The surface this binder covers on its target, a bacterial VOC domain-containing protein, is made largely of strands and their connecting loops. It offers methionines (Met36, Met39, Met58), other nonpolar side chains (Phe100, Ile102, Ile108, Val110) and polar groups such as Glu10 and His97. The 83-residue minibinder began with helix 3 lying across this surface and helices 1 and 2 adding contacts. All structures and binding effects described here were computed, not measured.

Target sequence: MEKKVVNWMEVNSPNAAEAFAFYSAVFGWTKSEVDMGEMGMYTMLHEAGKEEPFAGIMEMKGPDWEGIPPHWMTYFHTDDINSSCDKIKAAGGNIHHGPFEIPGTGMIAVCSDAHGAHFSLHQPTPQ

Starting binder, the first reference: PTLEQAQRMLRRLYRMLKRLMRSPKPPSQATLDRVERMLDEVGADIQELQDAGEDDPNDIIVAYKQLWFLYKMLFYVIWKHSQ

Computed backbone of the complex, before any changes:
């Protein structure tokens, strides 16, 4: 398994189609989509010519999302999420949620650094 | 568990998380822990259904994507109240 610095990124946008058009025009990314029924469509972003997605677009459509500005969330790779969480806390950061396991995905923790910049950790499921 | 039961739980969690998103008050830690436990339980059910191999694989894939989306909704409930 190739070790990455960033395992996933997700842009949270009020309009997924417009967000895709923007990033596709700038970077040439392509998409695939997953129909989640009542939960809407999840857009997966690909480097041109790559089968594996590297990022997603989460659509923040409607009043349920008021108060959450559009933003990117970065999921940084870790081989040992518990050790990483300990280091974050020791360095003056915060663990806001997790670590928790998402079946099929691995372990996730939602964090911030000492200045409040949010990021996430991802420990992939071992293969 | 059956696929229909897992799908029903995913829809229930979606409605719960939407309600938490709309709330002006931060959810209690007990509420967040309960939602996470429910997500963990349905995730285990989806894994069991996948291992059994009796359902349409595409329906299992969609269920996993729905589960991922709901975990991310939980993150945004938390993020909204953390500044």
């Amino acid at each position: 398994m190739e070790k990455k610095v960033v395992n996933w990124m997700e842009v949270n946008s009020p309009n997924a189609a417009e967000a895709f058009a923007f990033y596709s025009a700038v970077f040439g990314w392509t998409k695939s989509e997953v129909d989640m029924g009542e939960m809407g469509m999840y857009t997966m972003l690909h480097e041109a010519g790559k089968e594996e997605p590297f990022a997603g677009i989460m659509e923040m459509k409607g009043p349920d999302w008021e108060g959450i500005p559009p933003h990117w969330m970065t999921y940084f790779h870790t081989d040992d999420i518990n050790s990483s969480c300990d280091k974050i806390k020791a360095a003056g950061g915060n663990i806001h949620h997790g670590p928790f396991e998402i079946p099929g995905t691995g372990m996730i923790a939602v964090c911030s650094d000492a200045h409040g910049a949010h990021f996430s950790l991802h420990q992939p499921t071992p293969q | 568990p059956t696929l229909e039961q897992a799908q029903r739980m995913l829809r229930r969690l979606y409605r719960m998380l939407k309600r938490l998103m709309r709330s002006p008050k931060p959810p209690s830690q007990a509420t967040l822990d309960r939602v996470e436990r429910m997500l963990d339980e349905v995730g285990a059910d989806i894994q069991e259904l996948q291992d059994a191999g009796e359902d349409d694989p595409n329906d299992i894939i969609v269920a996993y994507k729905q589960l991922w989306f709901l975990y991310k909704m939980l993150f945004y409930v938390i993020w909204k109240h953390s500044q």

## Variant 1: Y14I, W68Q, Y76H

Against the reference, Y14I, W68Q and Y76H were predicted to give a poorer binder. On helix 3, Gln68 traded tryptophan's packing on target Tyr75, Ile102 and Ile108 for a hydrogen bond to Thr105. His76 found new hydrogen bonds but left target Trp65 and Ile68, while Ile14 on helix 1 lost target Glu38. Reduced aromatic packing probably hurt, though no single replacement can be blamed.

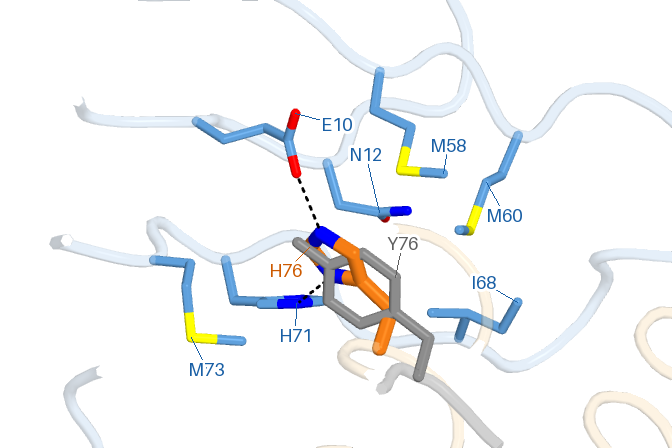
Y76H, with the old side chain gray, the new one orange, and target residues including Glu10, Asn12 and His71 blue. Throughout, dashed lines are the polar contacts of just the one model drawn; only those that persist from model to model count as bonds in the text.

## Variant 2: Q66I

With Q66I, the binder was expected to bind worse. Both side chains sat against target Met36 and Met39, but only glutamine could hydrogen-bond to the Met36 backbone. That suggests a useful role for a polar group on helix 3, even among methionines.

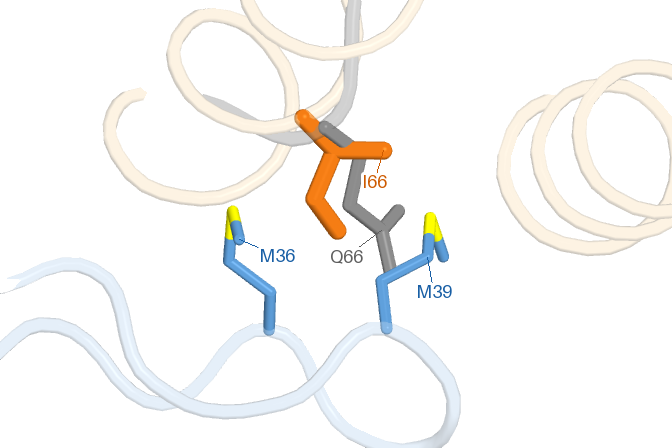
Q66I beside target Met36 and Met39.

## Variant 3: F69Q, F75T

As modelled, F69Q and F75T in helix 3 greatly weakened binding. Gln69 still touched target Met36, Met39 and Met58, while Thr75 kept target Val110 but lost Met73. Putting polar groups against these greasy partners may have been costly, but the modest contact changes do not explain so large a drop.

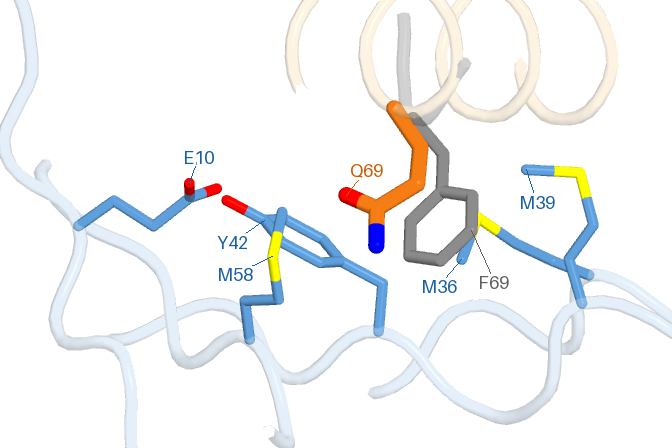
F69Q among target Met36, Met39 and Met58.

## Variant 4: F69K

F69K was predicted to make a better binder and became the reference. Lysine preserved the packing on target Met36 and Met58 and added a hydrogen bond to the Met39 backbone. Its long hydrocarbon stem plausibly stood in for the ring while its amine reached a carbonyl.

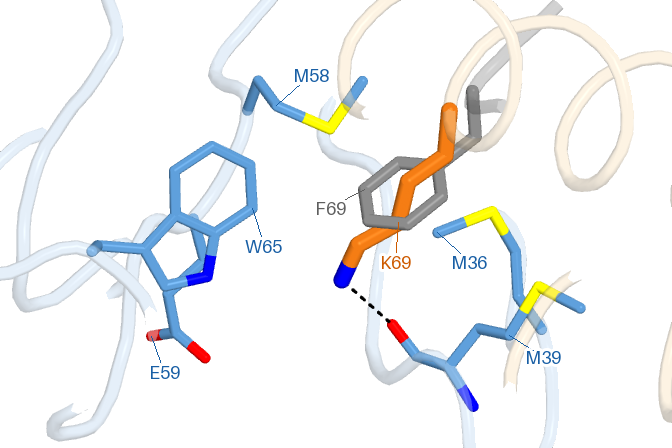
F69K with target Met36, Met39, Met58 and Glu59.

## Variant 5: G43V, Y71S

With G43V and Y71S, predicted binding was worse. Val43 on helix 2 gained packing against target Glu101 and Pro103, but Ser71 only grazed the surface where tyrosine had rested on target Phe100 and Ile102. Losing that ring may have outweighed the new contacts.

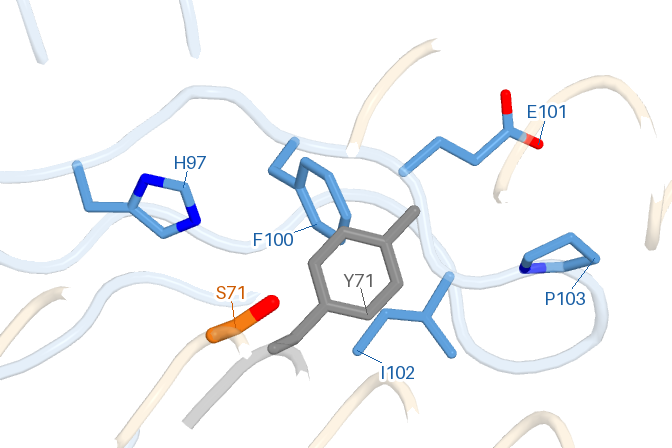
Y71S near target His97, Phe100 and Ile102.

## Variant 6: M21L

M21L in helix 1 left computed binding about as it was, and was not kept. Methionine had touched target Asp64 and Trp65. Leucine reached only Trp65, which apparently sufficed for a hydrophobic residue here.

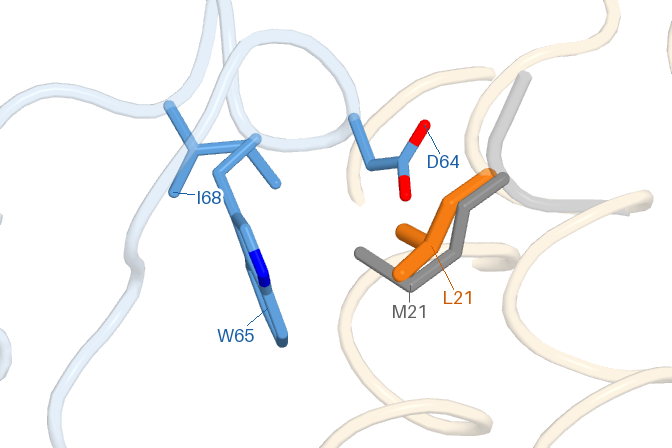
M21L beside target Asp64, Trp65 and Ile68.

## Variant 7: K65L, Y71H, F75A

Together, K65L, Y71H and F75A were predicted to improve the binder, and all three entered the reference. Leu65 kept lysine's contacts with target Val34, Met36 and Tyr42 and added Met44, a sensible match for a nonpolar patch. His71 kept a ring against target Phe100 and hydrogen-bonded to His97. Ala75, though much smaller than phenylalanine, still met target His97 and Val110.

The binder's Trp68 also changed partners, gaining target Trp8 and a hydrogen bond to Tyr75 while losing other contacts. Any of these helix 3 changes could have contributed.

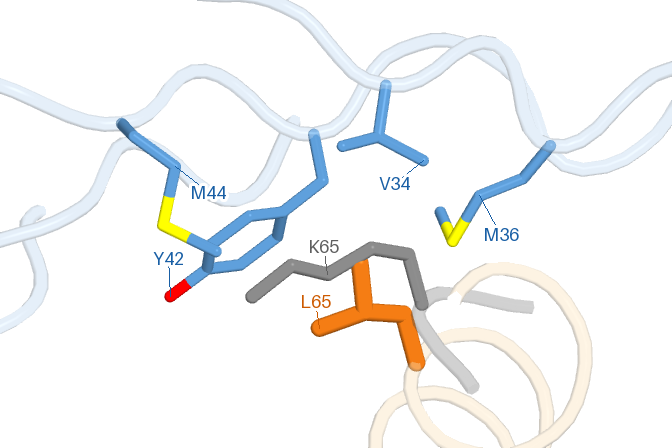
K65L against target Val34, Met36, Tyr42 and Met44.

## Variant 8: V62G

With V62G, the binder was expected to bind about equally well, so the reference stood. Glycine gave up valine's packing on target Val34, and binder Tyr14 and Gln66 lost their hydrogen bonds to the target backbone. Binder Arg11 gained contact with target Glu38, but the contacts do not clearly explain this tolerance.

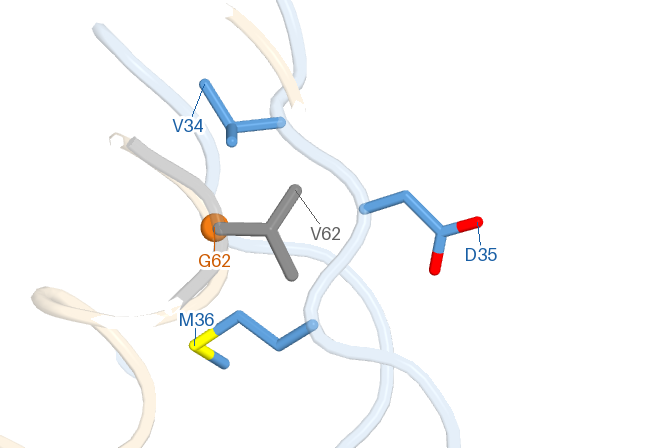
V62G near target Val34, Asp35 and Met36.

## Variant 9: Q47L, V62Y

Q47L and V62Y weakened modelled binding. On helix 2, Leu47 touched target Pro103 just as glutamine had. Tyr62 kept target Val34 and hydrogen-bonded to the Met36 backbone, while binder Gln66 lost its own bond there. The bulky tyrosine may have competed with Gln66, although that bond had also vanished with V62G at no clear cost.

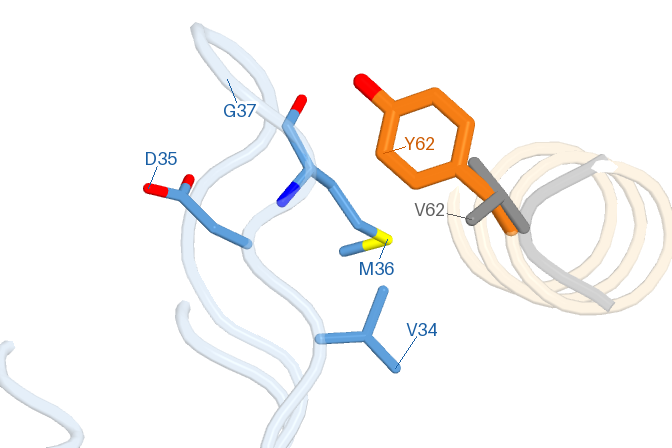
V62Y alongside target Val34, Asp35, Met36 and Gly37.

## Variant 10: R11E

Against the reference, R11E was predicted to change little, and it was not adopted. Arg11 on helix 1 had only brushed target Glu38, and glutamate made no persistent contact. The position was probably too peripheral for charge reversal to matter.

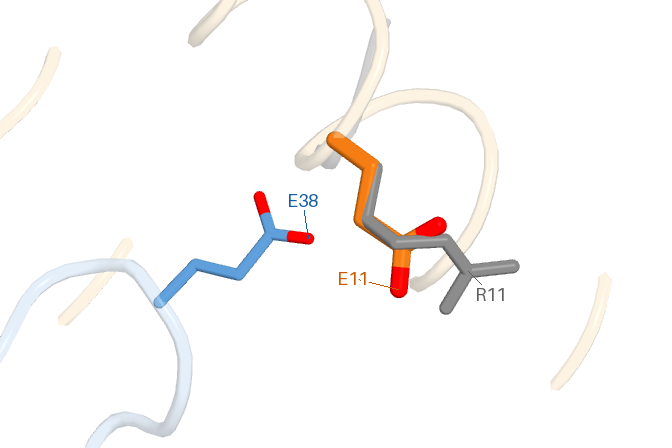
R11E with target Glu38.

## Variant 11: K18G, K72Y, A75L

Once K18G, K72Y and A75L were made, the binder was expected to bind worse. Tyr72 gave up lysine's salt bridge to target Glu10 and packing on Met58, hydrogen-bonding to Asn12 and His71. Leu75 added target His96, but binder Ile78 and Trp79 lost contacts with target His96 and His118, respectively. Position 18 hardly met the target either way. Crowding along helix 3, or a helix 1 destabilized by glycine, could account for the result.

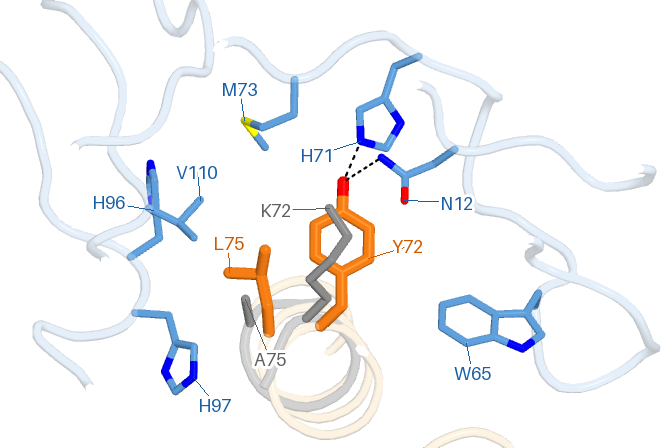
K72Y and A75L with target Asn12, His71, His96, His97 and Val110.

## Variant 12: M21A, R22W, L70E

In the prediction, M21A, R22W and L70E weakened binding severely. The variant could not be placed reliably, so its contacts are unknown. In the reference, Met21 had covered target Asp64 and Trp65, Arg22 had formed a salt bridge with target Asp64, and Leu70 had leaned on target Met39. Removing packing and a charge pair while putting an acid beside methionine may have been too much at once.

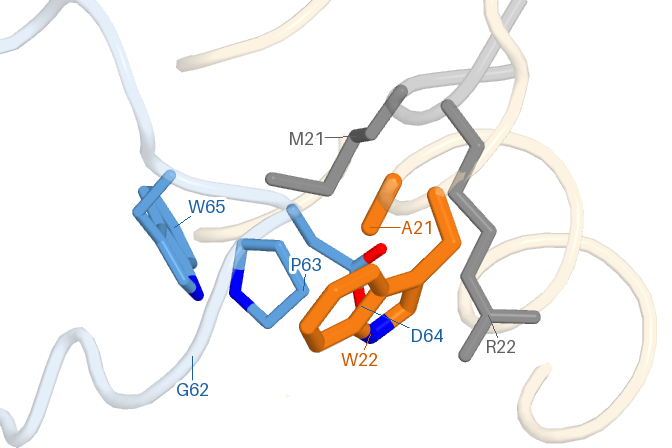
R22W and M21A laid onto the earlier design's pose, near target Asp64 and Trp65.

## Variant 13: K69F

The reversal K69F was predicted to give an essentially unchanged binder, so lysine stayed. Phenylalanine exchanged hydrogen bonds to the backbone of target Met39 and Glu59 for broader packing that included Met36 and Trp65. Lysine's earlier advantage therefore seems to have depended on the surrounding binder residues.

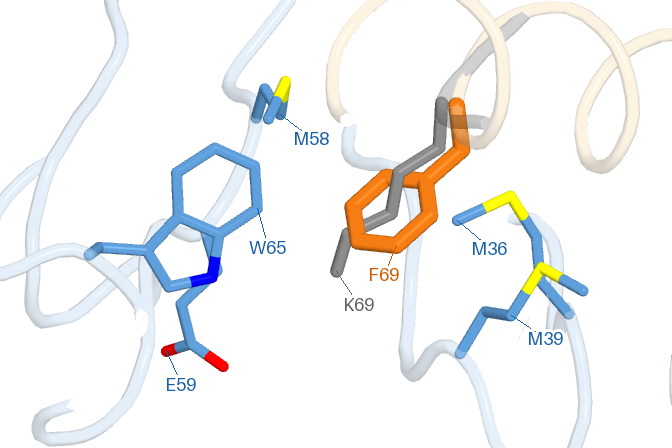
K69F among target Met36, Met39, Met58 and Trp65.

## Variant 14: W68F, H71Q

With W68F and H71Q, computed binding was about equal, and neither was retained. Phe68 lost tryptophan's hydrogen bond to target Tyr75 but still lay against Tyr75 and Ile108. Gln71 reproduced histidine's hydrogen bond to target His97 and its contact with Phe100. Each seems to have preserved the chemistry that counted.

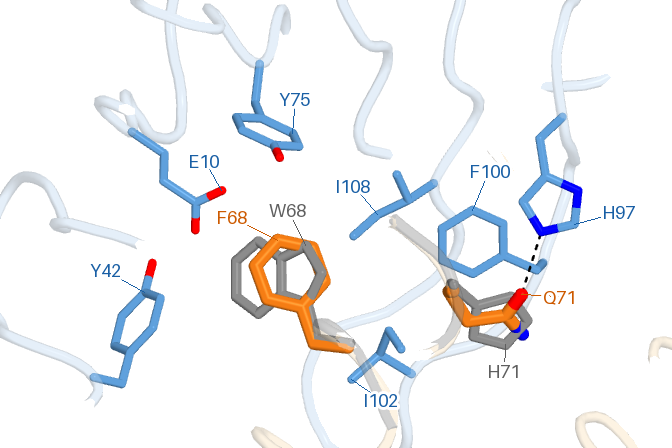
W68F and H71Q with target Tyr75, His97, Phe100 and Ile108.

## Variant 15: Q50M, K72M

Q50M and K72M strengthened predicted binding, giving a new reference. On helix 2, Met50 settled against target Pro103 and Gly104, which glutamine had scarcely reached. Met72 abandoned lysine's salt bridge with target Glu10 and hydrogen bond to Asn12 in favor of packing on Tyr75 and Val110. Burying a charge costs hydration, so methionine may have been the better bargain, but neither replacement was tested alone.

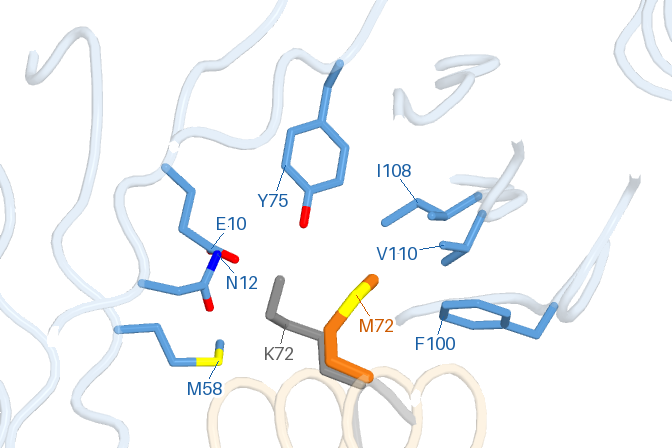
K72M with target Glu10, Asn12, Tyr75 and Val110.

## Variant 16: K69W, Y76T

Against that reference, K69W and Y76T were predicted to make a far poorer binder. Trp69 contacted the target methionines but lost lysine's backbone hydrogen bonds. Thr76 kept target Ile68 and added Trp65. Since Phe69 had been tolerated without those bonds, tryptophan's extra bulk or the missing Tyr76 ring seems a likelier cause.

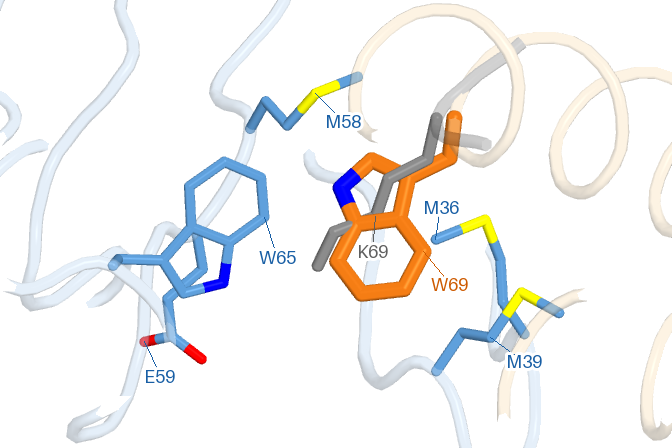
K69W beside target Met39, Met58, Glu59 and Trp65.

## Variant 17: W68H, I78K

With W68H and I78K, the binder was expected to bind about as well, leaving the reference in place. His68 lost target Trp8 but retained the Tyr75 hydrogen bond and packing on Ile102 and Ile108, so a smaller ring apparently served. Near the end of helix 3, Lys78 swapped isoleucine's contact with target His96 for a hydrogen bond to His97.

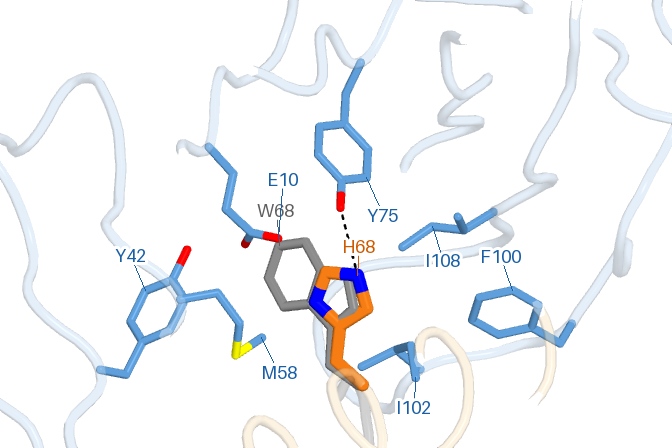
W68H with target Tyr75, Ile102 and Ile108.

## Variant 18: L74M, I78K

L74M and I78K left modelled binding much the same and were not carried forward. Met74 rested on target His97 as leucine had, and Lys78 again exchanged target His96 for His97. The new hydrogen bond perhaps just offset losses such as the bond from binder Trp79 to target His118.

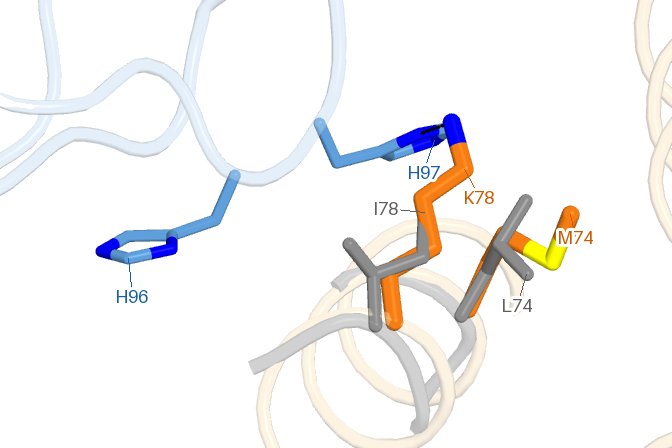
I78K and L74M beside target His96 and His97.

## Variant 19: E36D, W68H

E36D and W68H were predicted to leave the binder about unchanged, and the reference held. The shorter Asp36 on helix 2 largely withdrew from target His97, suggesting that glutamate's contact was minor. His68 lost target Trp8 and Ile102 but kept Ile108 and the hydrogen bond to Tyr75.

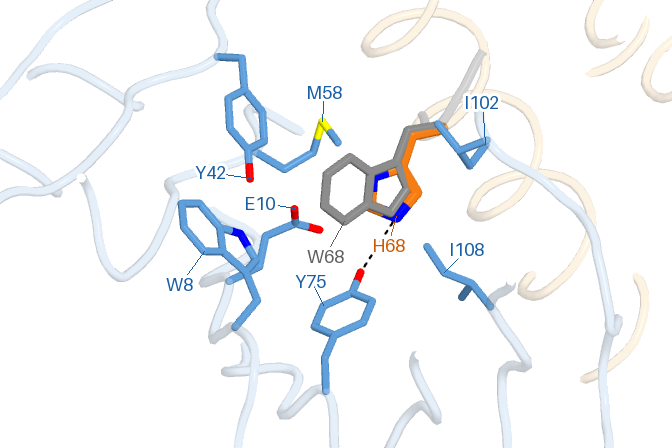
W68H near target Trp8, Tyr75, Ile102 and Ile108.

## The resulting design and its lessons

The best design was variant 15, carrying Q50M, K65L, F69K, Y71H, K72M and F75A. It was predicted to bind far better than the start, with a confidently modelled interface.

Final sequence: PTLEQAQRMLRRLYRMLKRLMRSPKPPSQATLDRVERMLDEVGADIQELMDAGEDDPNDIIVAYLQLWKLHMMLAYVIWKHSQ

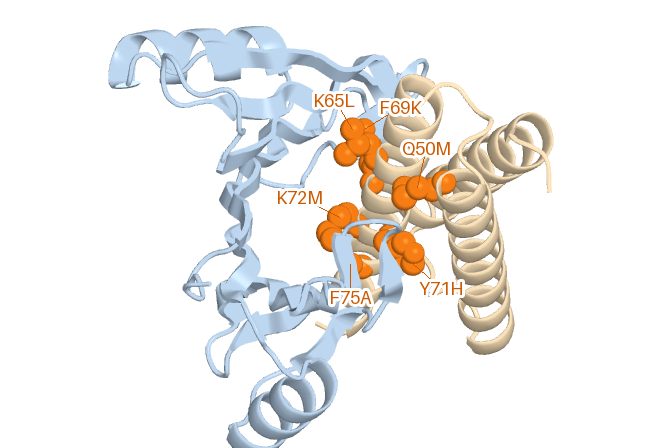
The final complex, with the target pale blue, the binder pale orange and side chains that differ from the start as orange spheres.

The predictions favored an interface carried by helix 3, with nonpolar side chains at binder position 65, facing target Val34, Tyr42 and Met44, and at 72, facing target Tyr75 and Val110. A small Ala75 and a helix 2 Met50 against target Pro103 fitted this arrangement, although all four arrived in combinations. Binder position 68 accepted tryptophan, phenylalanine or histidine, pointing to a preference for a ring.

Polar binder residues were favored where they had partners: Gln66 with the backbone of target Met36, and histidine or glutamine at 71 with target His97. Position 69 suited lysine or phenylalanine, both able to lie along methionines.

The predictions argued directly against isoleucine at 66. From combined replacements, and so less surely, they discouraged tyrosine at 62 or 72, glutamine or tryptophan at 69, serine at 71, removing the aromatic at 68, replacing Tyr76, and giving up binder Met21, Arg22 and Leu70 together.